# Editing an antibody Fv against an ester cyclase

The target is an ester cyclase from *Neoroseomonas eburnea*.

Target sequence: MARIRAAFPDWREEIEEVVFEADRIVVRYVSTGTQDGPFLDRPPSGAKVRVDGISIFRIADGRIAEQWCLIDDLAFFQQIRQGAG

Starting Fv, numbered sequentially along each chain: VH: DVQLQESGPSLVKPSQTLSLTCSVTGDSIERGIWSWIRKFPGNRLEYMGFVIGDIFVYYNPSLKSRISITRDTSKNQYYLDLNSVTTEDTATYYCANLYLDYWGQGTLVTVSA VL: DIVLTQSPATLSVTPGNSVSLSCRASQSVSNYLHWYQQKSHESPRLLIKYASTLESGIPSRFSGSGSGTDFTLSINSVETEDFGMYFCQQTGGNNMTFGGGTKLEIK

Computed backbone of the complex, before any changes:
């Protein structure tokens, strides 16, 4: 998390959908940011990225006990390589 | 037992930013899911948004351009900032967990010149 | 946005009688509908989650039913401590919304 914010100071993740089922919370979200710093040995590009993701949280005793996530890394890296496609 | 307490100004002028703090005791906020709700005069409730972890935020679309929900796990607090307030933002503000089974006492914020 | 319409707006009842409160959703929320009680000068309290599941510590005279768009909160043999506001809330859409509330008052 700290590494992404160093390169993308405006990084944010916004939940688009929430599903509540038993002890699970499923969120579909979008991560956005602008590459204003170096990231993975790539210089600042000014690229504006928009990346979809899904996280599943298991809740126990009112707390997050587990998290599983899937993020569209390919779209993320393609947008960085293309310099704000 | 988990307890939540709102704090902040009771009076805010139009166009300013309304900033509230929720202090949580009895458990760490690190793994919780924390929300803000408000109750307008006339008993209408509006779910404002929540934060999961450090960075996952949900905001009510009607507030999306003006709202920020953040947290500080070292102080065991989370925060509401509502920008560019008008008299229509006058309401009692509550902090609560996502499942709304733990609520703060509420704090009345009046927006008036 | 999913609109929740609660009816009636005010319900007057003599303690000991039973009542039902209605919440209707503008589109299906499946069973993702929850009921809250708020007494004067208090914070809301969760009563029923997922349409019909009674929250721990809530008296068994409260019950919930319904699915999709039509939901009911029932109170069998109303007690004096039950008077106050009742709100439904949905979590089945992208935003979470509340109904306008029903005031339960003594007849």
């Amino acid at each position: 998390m700290a590494r992404i914010r160093a390169a993308f100071p405006d990084w944010r993740e916004e939940i688009e959908e929430v599903v509540f089922e038993a002890d699970r919370i499923v969120v579909r979200y979008v991560s956005t940011g602008t590459q204003d710093g170096p990231f993975l040995d790539r210089p600042p590009s000014g690229a504006k990225v928009r990346v979809d993701g899904i996280s599943i949280f298991r809740i126990a005793d009112g707390r997050i006990a587990e998290q599983w996530c899937l993020i569209d890394d390919l779209a993320f890296f393609q947008q960085i390589r293309q310099g704000a496609g | 037992d988990v307890q939540l307490q709102e704090s902040g100004p009771s009076l805010v002028k139009p166009s300013q930013t309304l900033s509230l703090t929720c202090s949580v005791t009895g458990d760490s906020i690190e793994r919780g899911i924390w929300s803000w709700i408000r109750k307008f005069p006339g008993n209408r409730l509006e779910y404002m948004g929540f934060v999961i972890g450090d960075i996952f935020v949900y905001y009510n679309p009607s507030l999306k351009s003006r709202i920020s929900i953040t947290r500080d796990t070292s102080k065991n607090q989370y925060y509401l900032d509502l920008n560019s307030v008008t008299t229509e933002d006058t309401a009692t503000y509550y902090c609560a967990n996502l499942y709304l089974d733990y609520w703060g006492q509420g704090t009345l914020v009046t927006v008036s010149a | 946005d999913i609109v929740l319409t609660q009816s009636p707006a005010t319900l007057s009842v003599t303690p000991g009688n039973s009542v039902s409160l209605s919440c209707r959703a503008s589109q299906s929320v499946s069973n993702y509908l929850h009921w809250y009680q708020q007494k004067s000068h208090e914070s809301p309290r969760l009563l029923i989650k997922y349409a019909s599941t009674l929250e721990s510590g809530i008296p068994s005279r409260f019950s919930g039913s319904g699915s999709g768009t039509d939901f009911t909160l029932s109170i069998n043999s109303v007690e004096t401590e039950d008077f106050g506001m009742y709100f439904c809330q949905q979590t089945g859409g992208n935003n979470m919304t509340f109904g306008g509330g029903t005031k339960l008052e003594i007849k």

All structures here are computer models, and the binding outcomes are predicted from them rather than measured.

## Round 1: light-chain Y50D

Y50, in CDR-L2, only grazes target A22. With Y50D, predicted affinity is essentially unchanged, and the starting design remains the reference. The aspartate finds no steady partner, suggesting that the tyrosine contributes little.

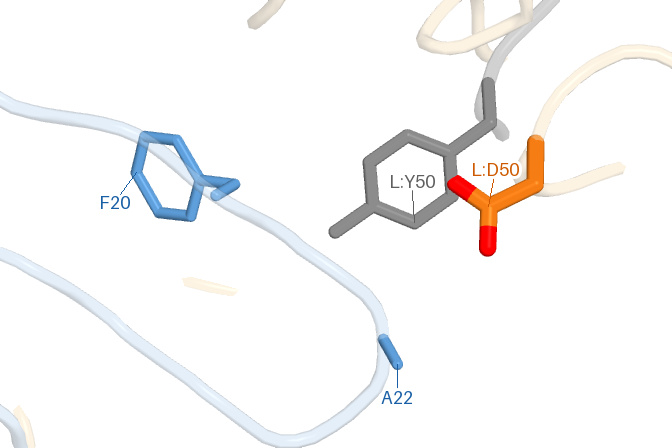
Light-chain Y50D near target F20 and A22, with the old side chain gray, the new one orange and target residues blue. Each close-up shows one of several predicted models, with close polar atoms joined by dashes; the discussion ignores those that don't recur across predictions.

## Round 2: heavy-chain F56L

F56, in CDR-H2, packs against target E13, Y29 and F57. F56L makes a far better predicted binder and becomes the reference. Leucine keeps those contacts and adds target I15, while heavy-chain L98 reaches target I25. A smaller, more flexible hydrophobic group probably fits between these strand residues better than a rigid ring.

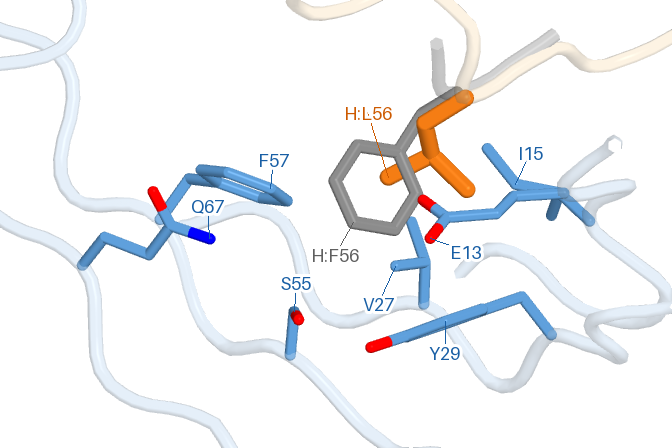
Heavy-chain F56L with target E13, I15, Y29 and F57.

## Round 3: light-chain N94S

N94, in CDR-L3, rests against target E17. N94S is predicted to be neutral and is not kept. Serine just brushes target V18, so the E17 contact seems dispensable.

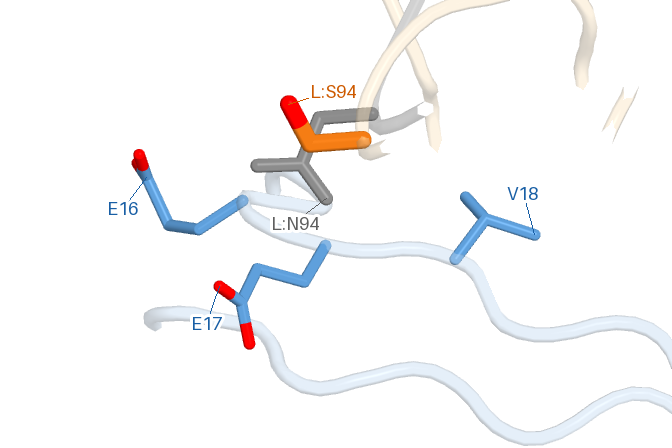
Light-chain N94S beside target E16, E17 and V18.

## Round 4: heavy-chain D27I and L56I, light-chain Y32N

Heavy-chain D27 forms a salt bridge with target R63, and L56 sits against target E13, I15, Y29 and F57. Light-chain Y32 packs on target F20 and hydrogen-bonds to its backbone and to E21.

The combination comes out behind in the prediction and is dropped. I27 touches R63 without pairing with its charge, I56 loses F57, and N32 has no stable contact. Any of these losses could be responsible.

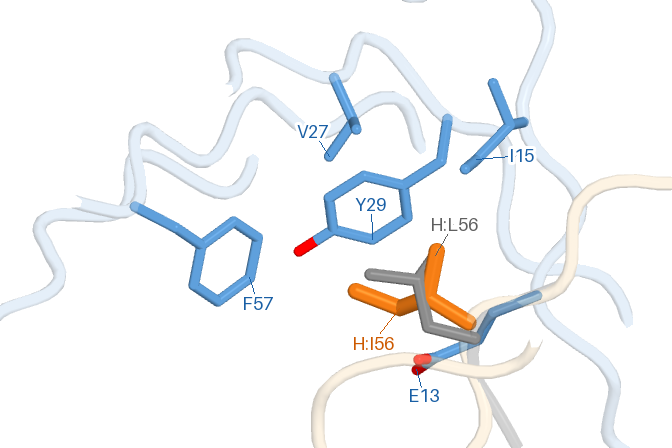
Heavy-chain L56I with target E13, I15, Y29 and F57.

## Round 5: heavy-chain I33F

I33, in CDR-H1, leans on target I64. Predicted affinity is lower with I33F, so isoleucine stays. The ring touches target I25 and F57 as well as I64, but heavy-chain L98 loses I25. The added bulk may crowd its neighbors despite making more contacts.

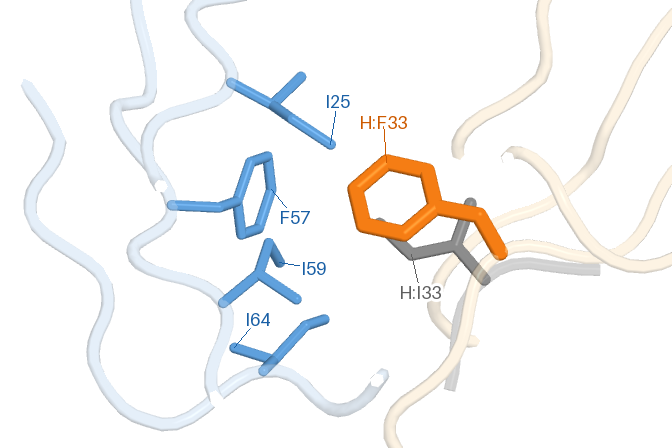
Heavy-chain I33F among target I25, F57, I59 and I64.

## Round 6: heavy-chain D54E

D54, in CDR-H2, has no steady contact with the target. D54E is predicted to be beneficial and joins F56L in the reference. Glutamate packs against target M1, plausibly because it reaches farther with the same charge. Elsewhere, heavy-chain I52 replaces I33 against target I64, and heavy-chain L98 loses target I25.

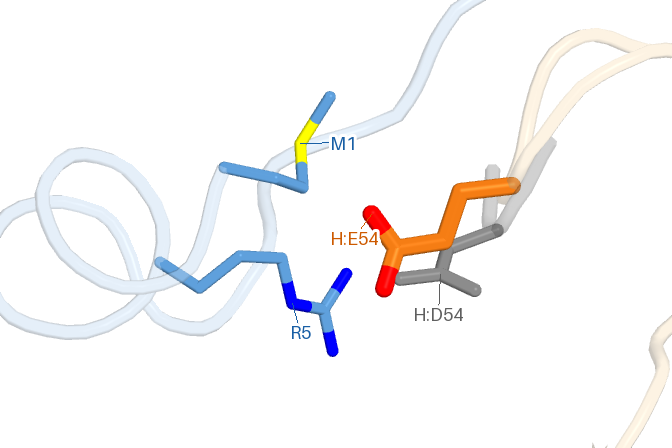
Heavy-chain D54E near target M1 and R5.

## Round 7: heavy-chain Y99M

Y99, in CDR-H3, lies against target I59 and G62. Y99M gives a poorer predicted binder and is discarded. Methionine holds neither contact, and a new hydrogen bond from light-chain Y50 to the target A22 backbone does not compensate. A broad ring likely covers this patch better than a slender chain.

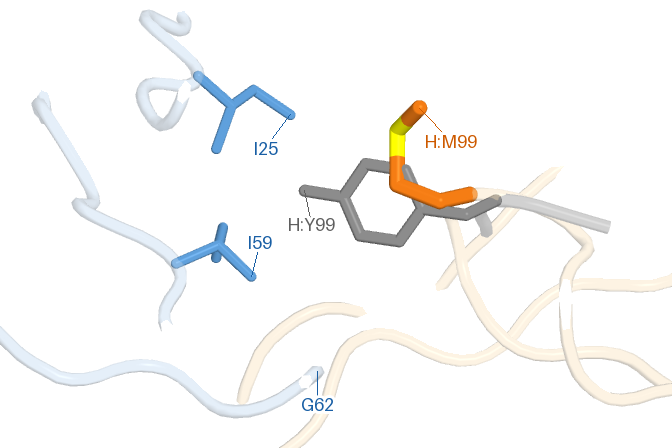
Heavy-chain Y99M with target I25, I59 and G62.

## Round 8: heavy-chain R31L

R31, in CDR-H1, forms a backbone-to-backbone hydrogen bond with target I64. R31L comes out level in the prediction, leaving the reference unchanged. Leucine retains the bond and packs on target R63. The tolerance probably reflects a bond that needs no particular side chain.

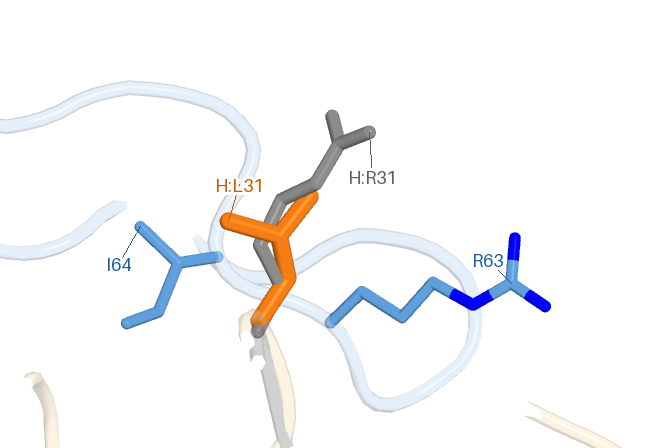
Heavy-chain R31L beside target R63 and I64.

## Round 9: heavy-chain L98K

L98, in CDR-H3, packs against target F20. L98K is inferior by the score and is not adopted. Lysine still touches F20, and heavy-chain F50 now does too, so lost packing is not the explanation. Placing a charge in hydrophobic surroundings is the likelier cost.

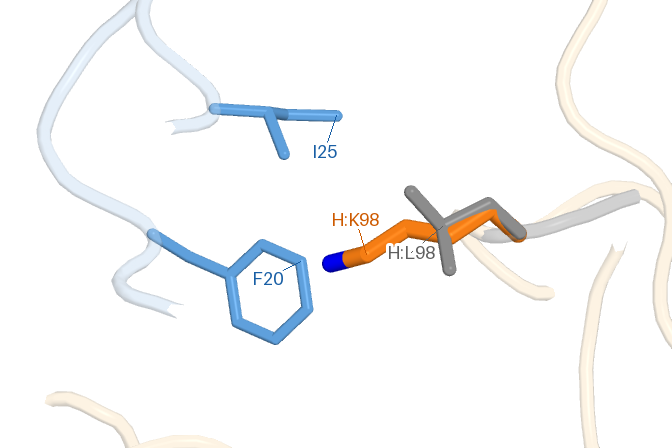
Heavy-chain L98K with target F20 and I25.

## Round 10: heavy-chain D27S, L56K and Y59D

D27 pairs with target R63, L56 contacts target E13, I15, Y29 and F57, and Y59 packs on target E14. Together, the edits are predicted to be deleterious, and the reference stands.

S27 makes a hydrogen bond to R63 in place of the salt bridge. K56 gains a salt bridge with E13 but loses F57. D59 lets go of E14, as do heavy-chain V57 and K64. Charge near hydrophobic residues or repulsion between D59 and E14 could each hurt, but the effects cannot be separated.

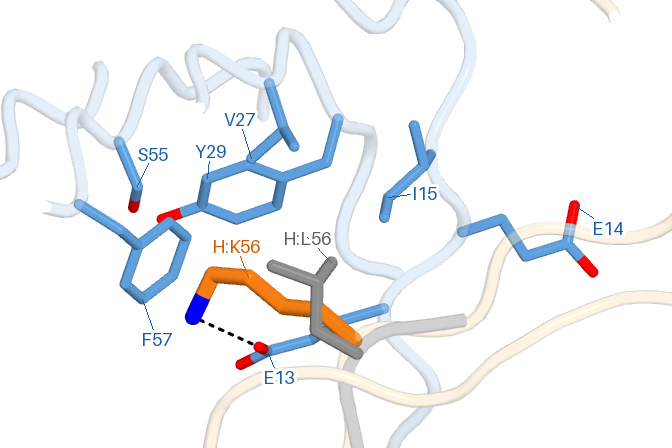
Heavy-chain L56K with target E13, I15, Y29 and F57.

## Round 11: heavy-chain I55V and L98M, light-chain Y50S

Heavy-chain I55 packs on target M1 and E13, and L98 on target F20. Light-chain Y50 has no steady partner. Predicted affinity holds about even, and the edits are not kept. V55 and M98 preserve their contacts, while S50 remains unengaged. Both heavy-chain positions appear to accept similar hydrophobic residues, although opposing effects could cancel.

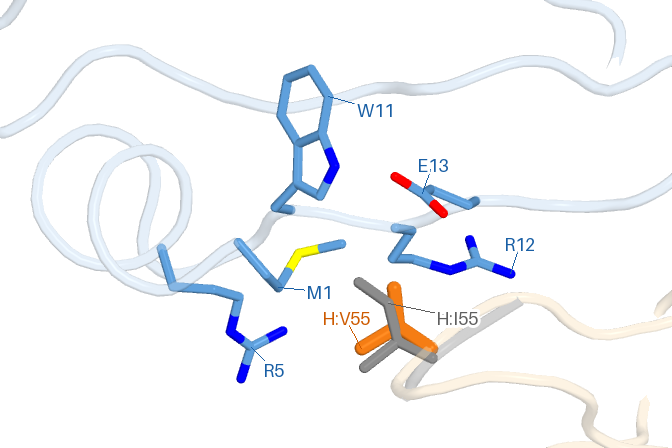
Heavy-chain I55V with target M1, R5 and E13.

## Round 12: heavy-chain I33V, I55P and Y59L

I33 now only skims target I59, G62 and I64. I55 rests on target M1 and E13, and Y59 on target E14. This set falls far behind in the prediction and is dropped.

All the new side chains make only marginal contact, so firm packing on M1, E13 and E14 disappears. Proline may also distort CDR-H2 close to its backbone pairing with the target, though no edit can be singled out.

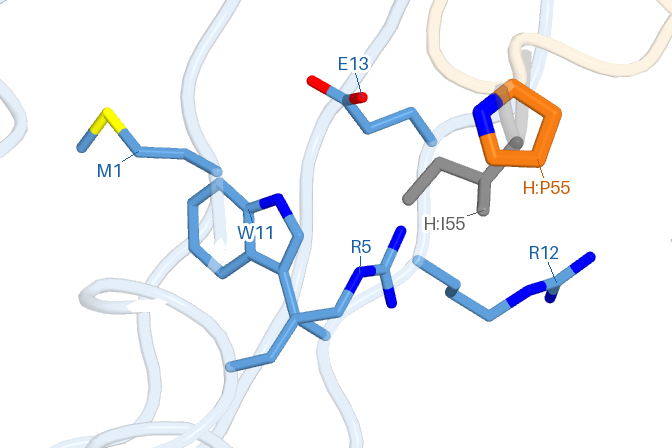
Heavy-chain I55P near target M1, R5 and E13.

## Round 13: light-chain N94S

In the current reference, N94 packs on target E17 and hydrogen-bonds to the V18 backbone. N94S again leaves predicted affinity about the same and is set aside. Serine touches both residues only lightly, further suggesting that the asparagine's contacts matter little.

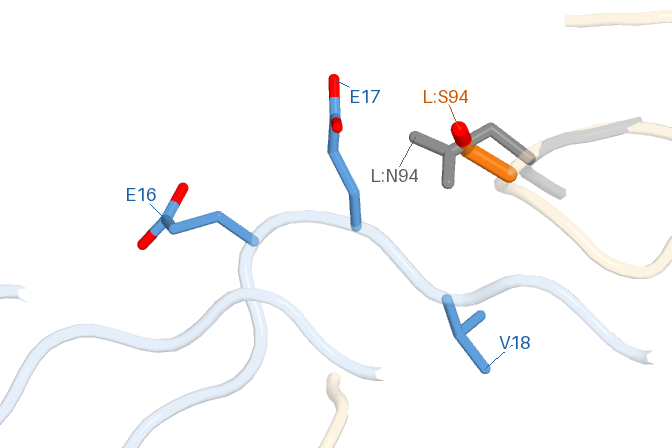
Light-chain N94S beside target E16, E17 and V18.

## Round 14: light-chain Y32K, N94S and M96Q

Y32 hydrogen-bonds to target E21, N94 contacts target E17 and the V18 backbone, and M96 packs on target F20. The combination comes out ahead in the prediction and becomes the reference.

K32 forms a salt bridge with E21 and a hydrogen bond to the F20 backbone. S94 packs on E17 and V18 and keeps the backbone bond, while Q96 stays against F20. Heavy-chain F50 and L98 also gain target V18 and I25, respectively. The new charge pair is a plausible cause, since N94S alone is neutral, but Y32K is not isolated from the other edits.

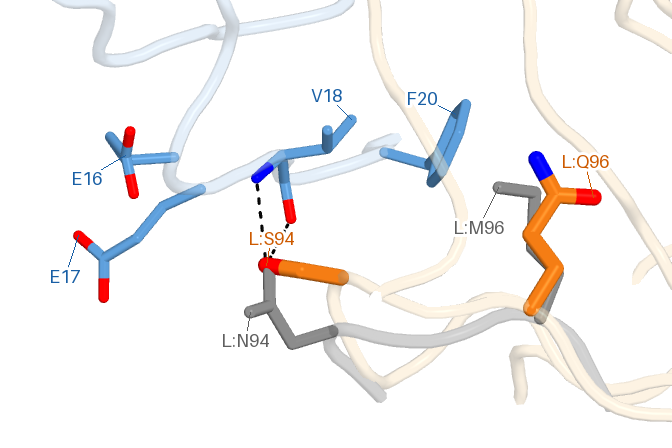
Light-chain N94S and M96Q with target E16, E17, V18 and F20.

## Round 15: heavy-chain R31L

R31 now hydrogen-bonds to the target I64 backbone through both its own backbone and its side chain. R31L is predicted to be neutral, so arginine remains. Only the backbone-to-backbone bond survives, implying that the side-chain bond adds little.

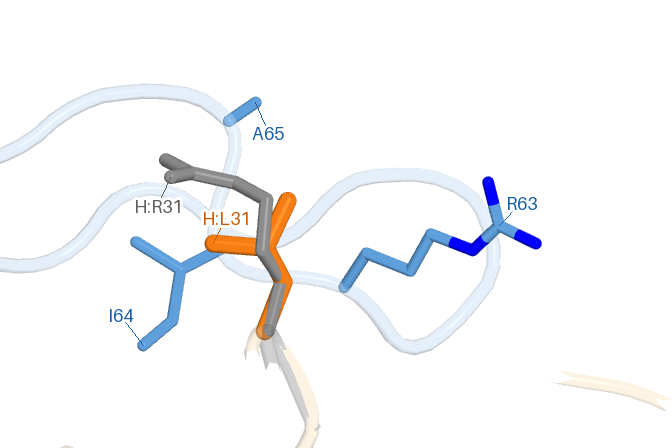
Heavy-chain R31L near target R63, I64 and A65.

## Round 16: heavy-chain Y99F

Y99 packs on target I59. Y99F is neither superior nor inferior by the score and is not carried forward. Phenylalanine keeps I59 and adds target F20 and D23, while heavy-chain I52 and L56 lose target I64 and F57, respectively. Taken with Y99M, this suggests that the ring matters more than its hydroxyl.

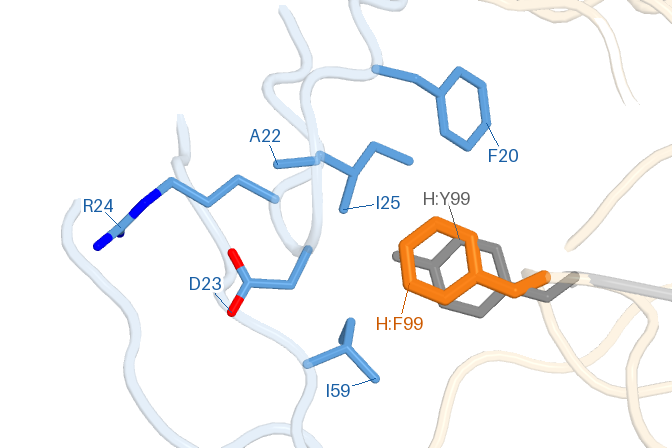
Heavy-chain Y99F with target F20, D23 and I59.

## Round 17: heavy-chain V57L, light-chain Y50W and T91H

Heavy-chain V57 packs on target E14 and pairs backbone to backbone with E13 and I15. Light-chain Y50 grazes target A22, and T91 packs on target F20. The result is a poorer predicted binder, and the reference is retained.

L57 keeps the backbone bonds but loses E14. W50 packs on A22, H91 stays on F20, and light-chain S94 loses target E17. Leucine may suit the strand pairing less well than valine, or the larger rings may crowd the interface.

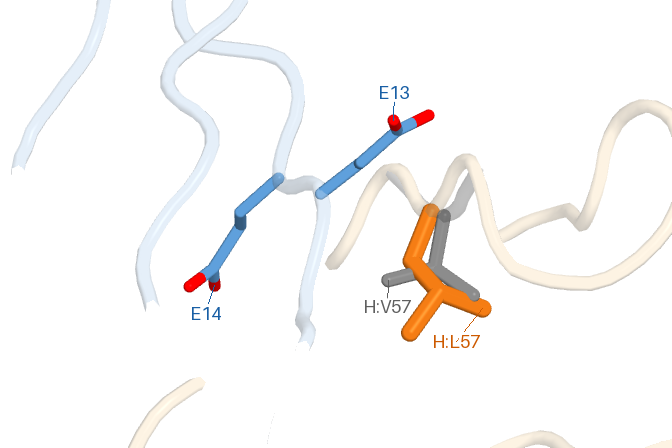
Heavy-chain V57L beside target E13 and E14.

## The final design

The best design comes from round 14 and carries heavy-chain D54E and F56L with light-chain Y32K, N94S and M96Q. Its predicted affinity is far higher than that of the starting Fv, and its interface is modeled with confidence.

Final sequences: VH: DVQLQESGPSLVKPSQTLSLTCSVTGDSIERGIWSWIRKFPGNRLEYMGFVIGEILVYYNPSLKSRISITRDTSKNQYYLDLNSVTTEDTATYYCANLYLDYWGQGTLVTVSA VL: DIVLTQSPATLSVTPGNSVSLSCRASQSVSNKLHWYQQKSHESPRLLIKYASTLESGIPSRFSGSGSGTDFTLSINSVETEDFGMYFCQQTGGSNQTFGGGTKLEIK

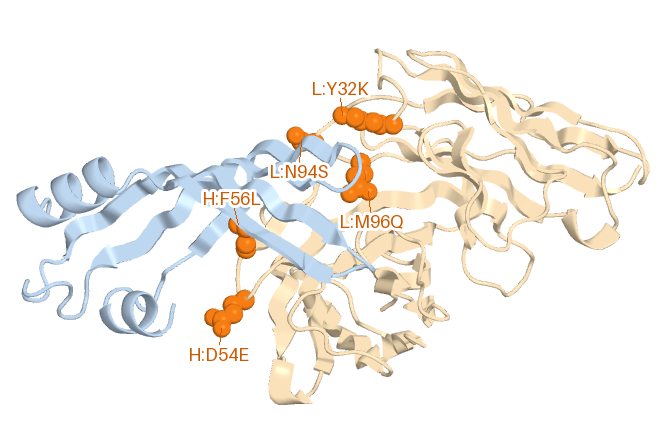
The final complex, with the target pale blue, the binder pale orange and side chains that differ from the start shown as orange spheres.

## What the predictions favor

CDR-H2 carries much of the modeled interface. Heavy-chain V57 pairs with the target backbone at E13 and I15, while heavy-chain F50, I52, I55 and Y58 pack on the surrounding surface. The clearest preference is for leucine over phenylalanine at heavy-chain 56, against target I15, Y29 and F57. Glutamate is favored over aspartate at heavy-chain 54, near target M1.

On the hydrophobic patch of target F20, I25, I59 and I64, the predictions favor an uncharged, greasy side chain at heavy-chain 98, an aromatic ring at 99, and isoleucine over phenylalanine at 33.

Lysines complement the target's acidic residues: heavy-chain K64 meets E14 and E16, and light-chain K32 meets E21, though neither is tested alone. Heavy-chain 31 and light-chain 50 and 94 tolerate the single edits tried.

The predictions argue against a charge at heavy-chain 98, extra bulk at 33 and loss of the ring at 99. Combinations that put proline at heavy-chain 55 or strip packing from target E14 also fare poorly. Added contacts help less reliably than a side chain whose size and polarity match the site.